A proline, flanked by an aspartate and a tyrosine, marks the stretch of strand where a nanobody meets its target, a MucBP domain-containing protein from Fructilactobacillus. Every structure and outcome here is a computed prediction, and none comes from an experiment.

The target sequence is: MGPRQRVTASQTIIVHYQDTDGKAIEGLSDKQITGEVGDPYVIDTPDDVPGYKYQKSTIPLQGTFTADQSAVVTYQKNQ

The nanobody starts as: QVQLVESGGGLVQAGGSLRLSCAASGRTSSIIAMGWFRQAQGKEREFVATIILRVDYTYYTNSVKGRFTISRDDATNTVYLQMNSLKPEDTAIYYCAAILAGFASSLRDQDSYYYWGQGTQVTVSS

Co-folded model of the target and the binder:
């Protein structure tokens, strides 16, 4: 195969924001971002989500695009 | 409402250096990353460098790696672009831009940046 021309294939990260039960969080909708392999991304974890605190993410909150993937960002309900 | 103001542009000989500043004011706590873009006359605006504020992660386009350094001063809400070993092809209007909280973002994509400064001209002569 000859060398790939730009376009480096676009990669998509779908970011799912949810609570620890897997339910959607009001006011914090899912996001989709795209980039070329090697491009940097950031996944925001807002700290002003009423009644919730960021717990974890299934991929790093900062990194580079490698392949299509999903990120699951989990918030824990405050006690 | 965030306002971004660039400064530090000017005319410099090839091989010289300039330091650009971008001062942010207003609701600056909503900013999660700041970056620099540039636009040469007759060309599309292109990504230069970005910094993620909470973790000091930096990223540079290939043509400026090793020559440009992005940094920040949290006390003054200011981001800097130190430009060394300048070349004529670095001639452009340089824009500061900010990514806001509440978004997952591709840092290289100008559409990820919500607020923009007015730009500062950098001219590198042979």
């Amino acid at each position: 195969m000859g060398p790939r021309q730009r376009v480096t294939a676009s990669q998509t990260i779908i970011v799912h924001y949810q609570d620890t039960d897997g339910k959607a969080i009001e006011g914090l909708s899912d996001k989709q971002i795209t980039g070329e392999v090697g491009d940097p991304y950031v996944i925001d974890t807002p700290d002003d989500v009423p009644g919730y605190k960021y717990q974890k993410s299934t991929i790093p909150l900062q990194g580079t695009f490698t392949a299509d993937q999903s990120a699951v960002v989990t918030y824990q309900k405050n006690q | 409402q965030v306002q971004l103001v660039e400064s530090g542009g000017g005319l410099v000989q090839a091989g010289g250096s300039l330091r650009l500043s971008c001062a942010a004011s207003g609701r600056t706590s909503s900013i999660i990353a700041m970056g620099w873009f540039r636009q040469a006359q007759g060309k599309e605006r292109e990504f230069v460098a970005t910094i993620i504020l909470r973790v000091d992660y930096t990223y540079y386009t290939n043509s400026v790696k090793g020559r440009f350094t992005i940094s920040r001063d949290d006390a003054t809400n200011t981001v800097y672009l130190q430009m060394n070993s300048l070349k004529p092809e670095d001639t452009a209007i340089y824009y500061c831009a900010a990514i806001l909280a509440g978004f997952a973002s591709s840092l290289r994509d100008q559409d990820s940046y919500y607020y923009w400064g007015q730009g500062t001209q950098v001219t590198v002569s042979s």

Residues are numbered sequentially along each chain, not by an antibody scheme. The binder's CDR3 loop runs alongside target residues P40 to D44, making backbone hydrogen bonds, while CDR2 touches the target's P40, V42 and Q62 and CDR1 reaches its D44. Every mutation is made in the binder, and each mutant is compared with the parent sequence, the best design up to that point.

Does S105->A, in CDR3, make this a better or a worse binder? A better one, by prediction. Serine and alanine both make a backbone-to-backbone hydrogen bond with target V42, so the contacts do not explain the gain. Possibly the serine hydroxyl gives up water on binding without finding a partner, a cost alanine avoids. A105 joins the parent sequence.

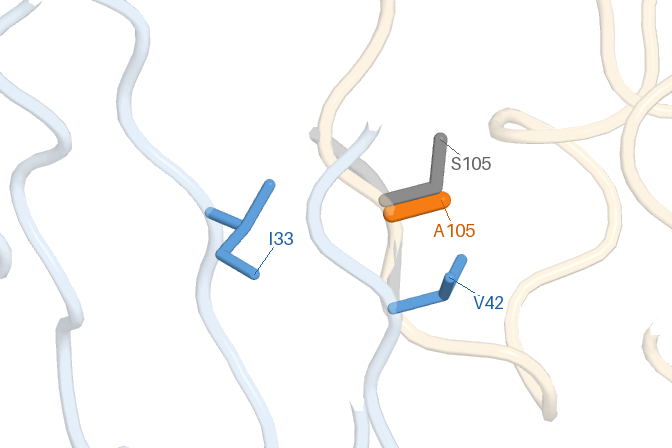
S105->A is shown near target I33 and V42, with the old side chain gray, the new one orange and the target's residues blue. Dashes in these pictures mark polar contacts in a single prediction; only those that persist from model to model count as bonds in the text.

Would you rate A104->L, next door, as positive, negative or null for affinity? Strongly negative, the prediction says. A104 nestles against target K31, I33 and I43, whereas the leucine mutant cannot be placed on the target with confidence. Leucine suits such greasy neighbours chemically, so the likely problem is that there is room for little more than a methyl group. A104 stays.

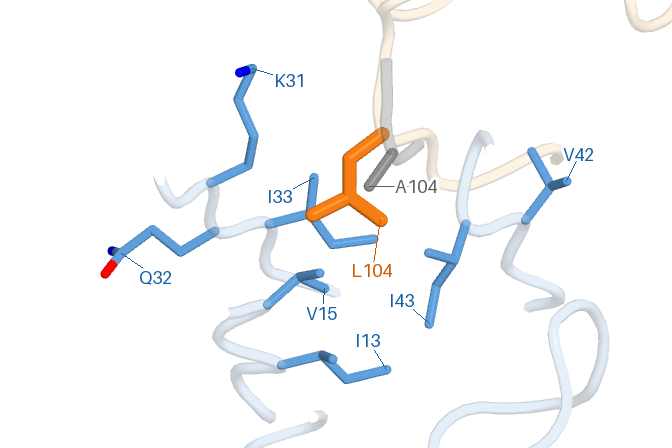
A104->L is shown with target residues including V15, K31, I33 and I43.

What verdict would you give L107->G, further along CDR3? Very unfavourable; predicted binding falls sharply. L107 makes a backbone hydrogen bond with target P40 and lies against P40, Y41 and V42. With glycine, no reliable complex emerges. Removing the side chain takes away nonpolar surface and may also loosen the loop, so the parent sequence keeps its leucine.

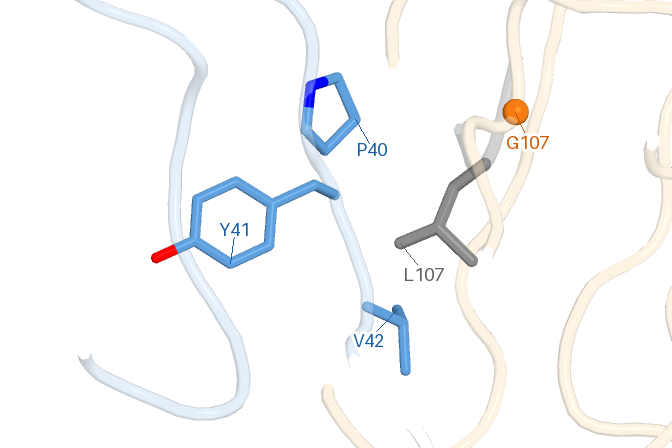
L107->G is shown beside target P40, Y41 and V42.

What would you expect from I32->L, in CDR1? Expect stronger binding, according to the model. Both isomers touch target V42 and D44, while the binder's Y57 trades contact with target P40 for Q62. Moving the side chain's branch point may let the loops settle more comfortably, though the contacts give no clear cause. L32 is carried forward with A105.

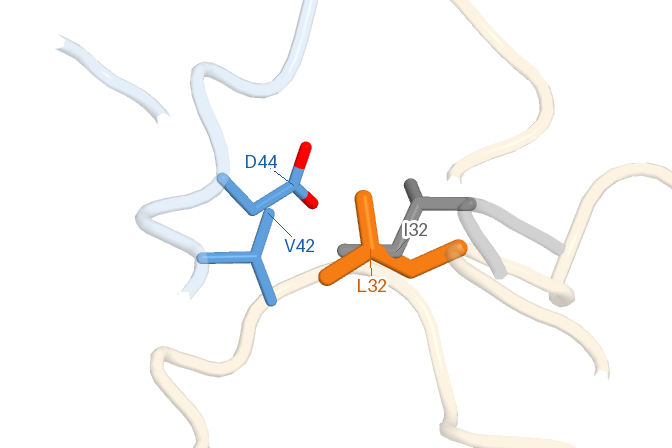
I32->L is shown beside target V42 and D44.

Is L107->Y a neutral change? No, it is predicted to be highly detrimental. Leucine's fit against target P40, Y41 and V42 gives way to a complex too uncertain to read contacts from. A rigid ring tipped with a hydroxyl may simply be the wrong shape for this spot. The mutation is dropped.

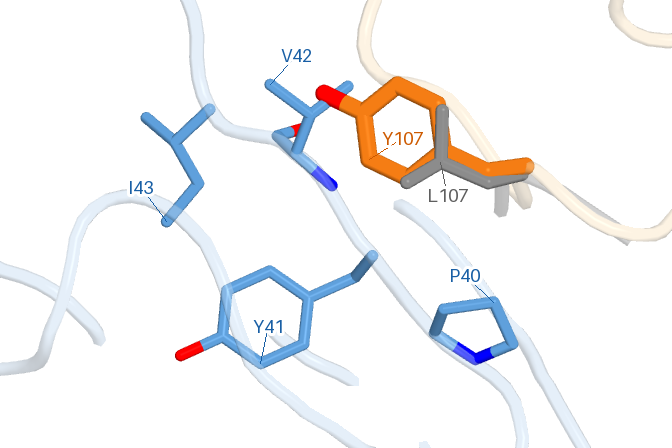
L107->Y, laid onto the earlier design's pose, is shown with target P40, Y41, V42 and I43.

With L32 now in place, does L107->G give a better or a worse binder? A far worse one, again by prediction. The parent sequence holds leucine against target P40, Y41 and V42, and the glycine mutant once more has no dependable placement. The CDR1 gain evidently cannot make up for the missing side chain, and L107 remains.

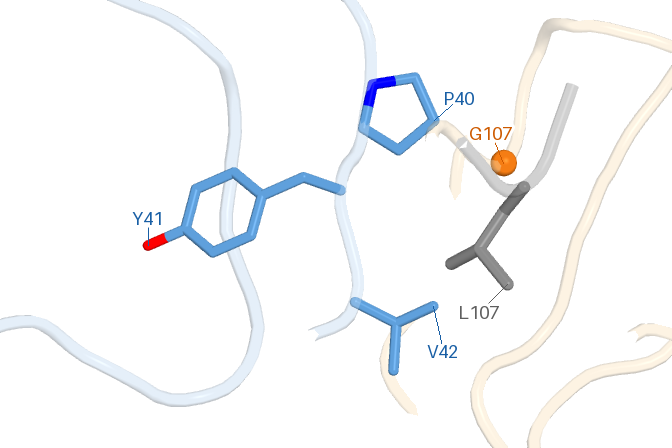
L107->G is shown in the L32 background with target P40, Y41 and V42.

Is A105->L positive, negative or null for affinity? Most likely very negative, as computed. Alanine's backbone bonds to target V42, but with leucine the binding arrangement becomes uncertain. Since serine and alanine both fit, a bulky side chain probably pushes apart backbones that must lie close to pair. A105 is kept.

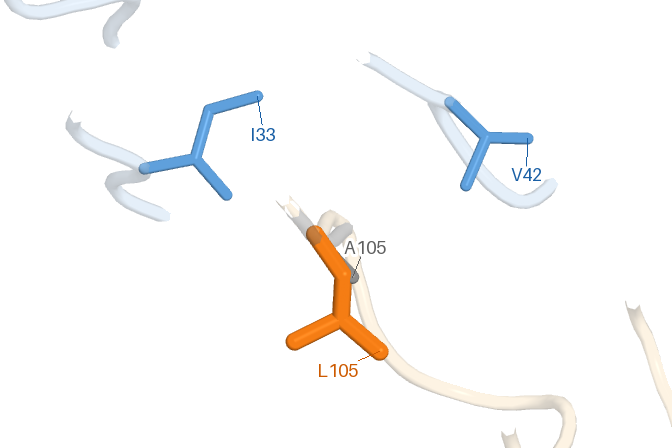
A105->L is shown near target I33 and V42.

How would you judge S106->N, in the middle of this CDR3 stretch? Highly favourable; predicted binding rises substantially. In the parent sequence, serine only rests against target F65. Asparagine keeps that contact, lies against target D39, and forms hydrogen bonds with both D39 and the backbone of target T34. Its short amide can donate and accept hydrogen bonds, and it seems to have just the reach to link these separate parts of the target. N106 enters the parent sequence.

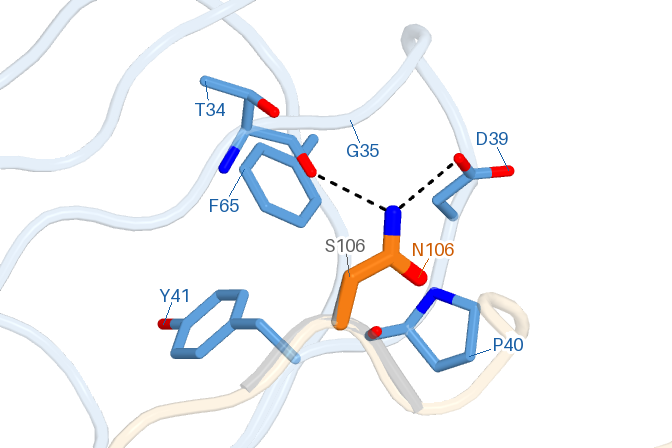
S106->N is shown with target residues including T34, D39 and F65.

What should happen if Y57->R is applied in CDR2? Expect roughly unchanged binding in the model. Tyrosine leans on target Q62, which arginine only grazes, and the binder's Y59 loses a hydrogen bond to the backbone of target G38. Neither interaction appears to carry much weight. With nothing gained, Y57 stays.

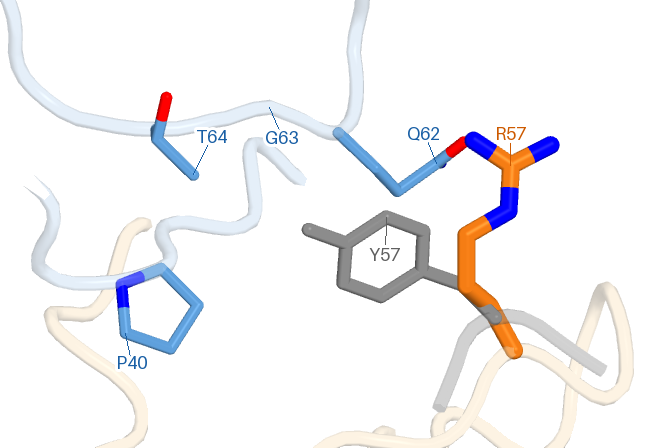
Y57->R is shown near target P40, Q62, G63 and T64.

Is L107->F neutral as far as binding goes? No, it is predicted to be detrimental. Phenylalanine preserves the backbone bond to target P40 and still touches P40 and V42, but it loses leucine's contact with target Y41. Together with the glycine and tyrosine mutants, this suggests that the site favors a branched aliphatic shape, and that being hydrophobic is not enough. Leucine is retained.

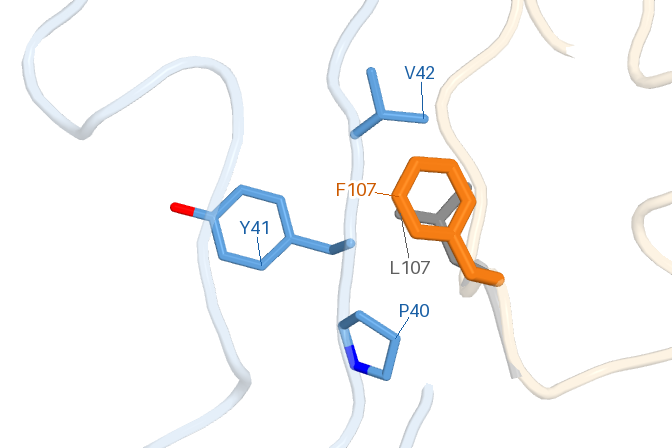
L107->F is shown beside target P40, Y41 and V42.

Does V55->T, in CDR2, make the binder better or worse? Neither; its predicted binding stays comparable. Threonine keeps valine's contact with target Q62 and adds a hydrogen bond to it, while the bond from binder Y59 to target G38 disappears. The changes may cancel, or the new bond may be worth little more than the bonds to water it replaces. The parent sequence keeps V55.

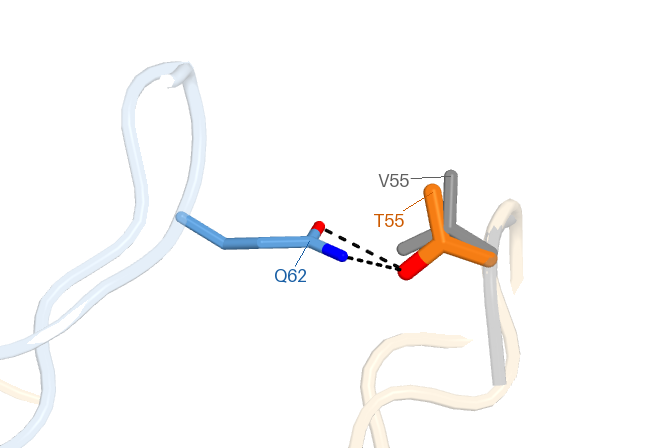
V55->T is shown beside target Q62.

Would you call N106->Q positive, negative or null? Negative, going by the prediction. Glutamine still forms a hydrogen bond with target D39 and touches D39 and F65, but asparagine's bond to the target T34 backbone is gone. The amide is the same, so the extra methylene probably carries it out of position to serve both partners. N106 stays.

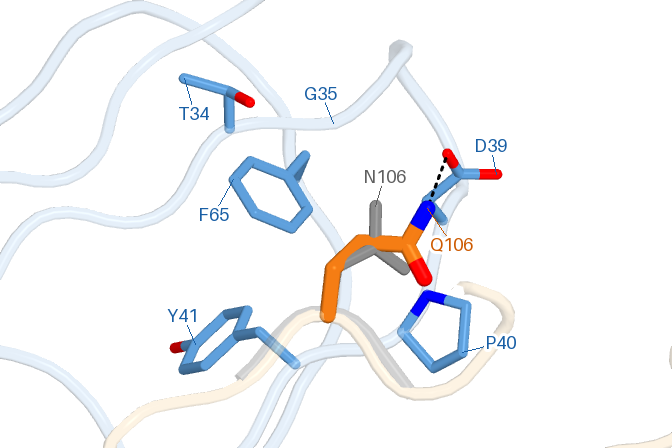
N106->Q is shown with target residues including T34, D39 and F65.

What is your verdict on R108->Y, in CDR3? Neutral; computed binding is about flat. Tyrosine lies against target D39 and P40 as arginine does, but gives up the salt bridge to D39. Elsewhere, binder R54 gains a salt bridge with target D47, and binder Y59 loses its bond to target G38. The charge at 108 looks dispensable, although the new salt bridge may mask a cost. The mutant is not carried forward.

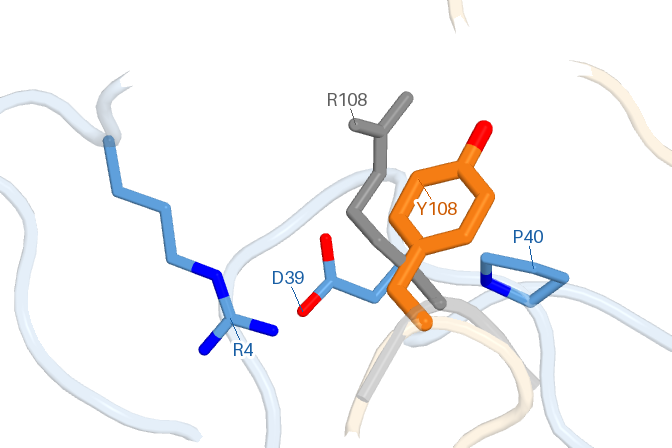
R108->Y is shown near target R4, D39 and P40.

What would you expect of N106->L? Expect much weaker binding, on the model's evidence. Leucine touches target G35 and F65 but loses asparagine's hydrogen bonds to T34 and D39, and binder Y59 lets go of target G38. Leucine branches much as asparagine does, so the loss points to polarity: a hydrocarbon cannot satisfy the backbone and carboxylate groups here. Asparagine remains.

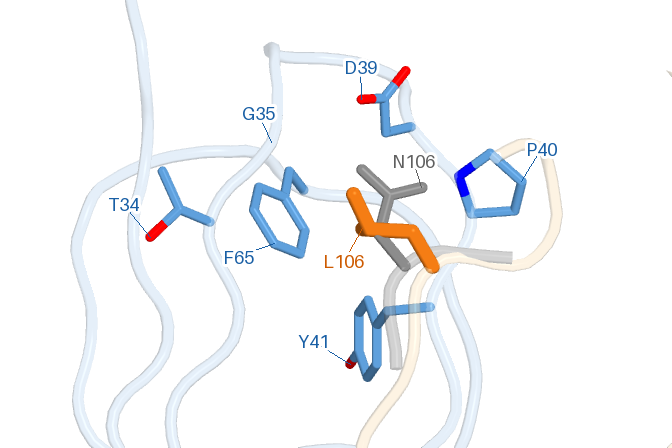
N106->L is shown with target residues including T34, G35, D39 and F65.

Is Y59->F, in CDR2, a neutral change? Yes, it is predicted to be about neutral. The ring still rests on target P40, while removing the hydroxyl removes the hydrogen bond to the target G38 backbone. This is the most direct test of that bond, and it suggests a small contribution. Y59 stays in the parent sequence.

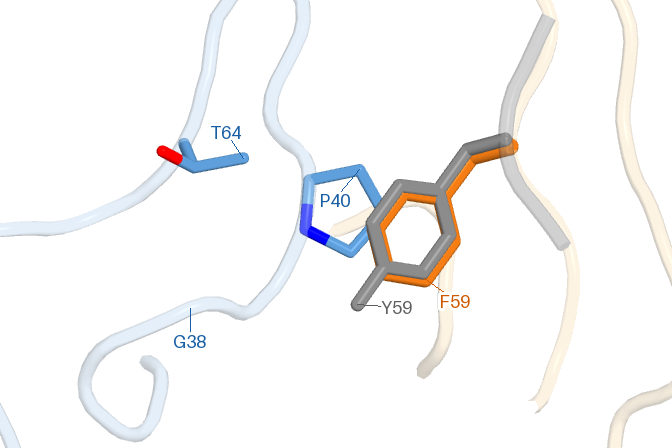
Y59->F is shown near target G38, P40 and T64.

Does N106->R yield a better or a worse binder? A much worse one, as modelled. Arginine keeps the bond to the target T34 backbone, touches T34, G35 and F65, and forms a salt bridge with D39 where asparagine makes a hydrogen bond. Meanwhile, binder R108 loses its close packing against target D39, and binder Y59 its bond to target G38. The new contacts look attractive and do not themselves explain the drop. A long, charged side chain may be costly to confine here and may crowd R108, so N106 is kept.

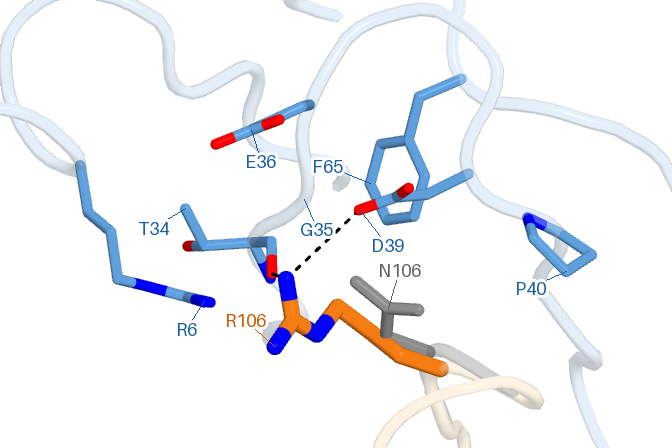
N106->R is shown with target residues including T34, G35, D39 and F65.

The best design overall carries I32->L, S105->A and S106->N. It is predicted to bind far better than the starting nanobody, and its interface is modelled with confidence.

Its sequence is: QVQLVESGGGLVQAGGSLRLSCAASGRTSSILAMGWFRQAQGKEREFVATIILRVDYTYYTNSVKGRFTISRDDATNTVYLQMNSLKPEDTAIYYCAAILAGFAANLRDQDSYYYWGQGTQVTVSS

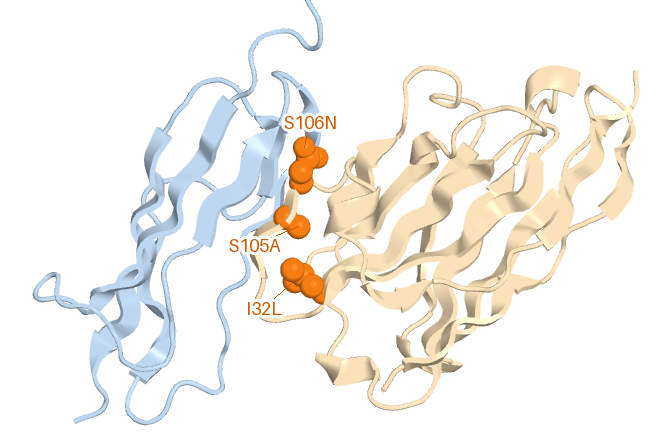
The whole final complex is shown with the target pale blue, the binder pale orange and the side chains that differ from the start as orange spheres.

For this target, the predictions favor a CDR3 that lies close along the exposed strand, with the backbones of binder F103, A105 and L107 bonding to target D44, V42 and P40 respectively. Binder positions 104 to 107 are the most demanding of those tested. Alanine is preferred at 104, against target K31, I33 and I43, and again at 105. Position 106 calls for a short polar amide, asparagine, linking the target's T34 backbone to D39 beside F65. Position 107 calls for leucine, fitted against target P40, Y41 and V42. In CDR1, leucine is favored over isoleucine at 32, while binder positions 55, 57, 59 and 108 each tolerate the one replacement tried.

The predictions argue against bulk at 104 or 105, against a longer, greasy or positively charged side chain at 106, and against glycine or an aromatic ring at 107. An added hydrogen bond or salt bridge is no guarantee of better predicted binding, which seems to depend on each side chain also fitting the space the target leaves for it.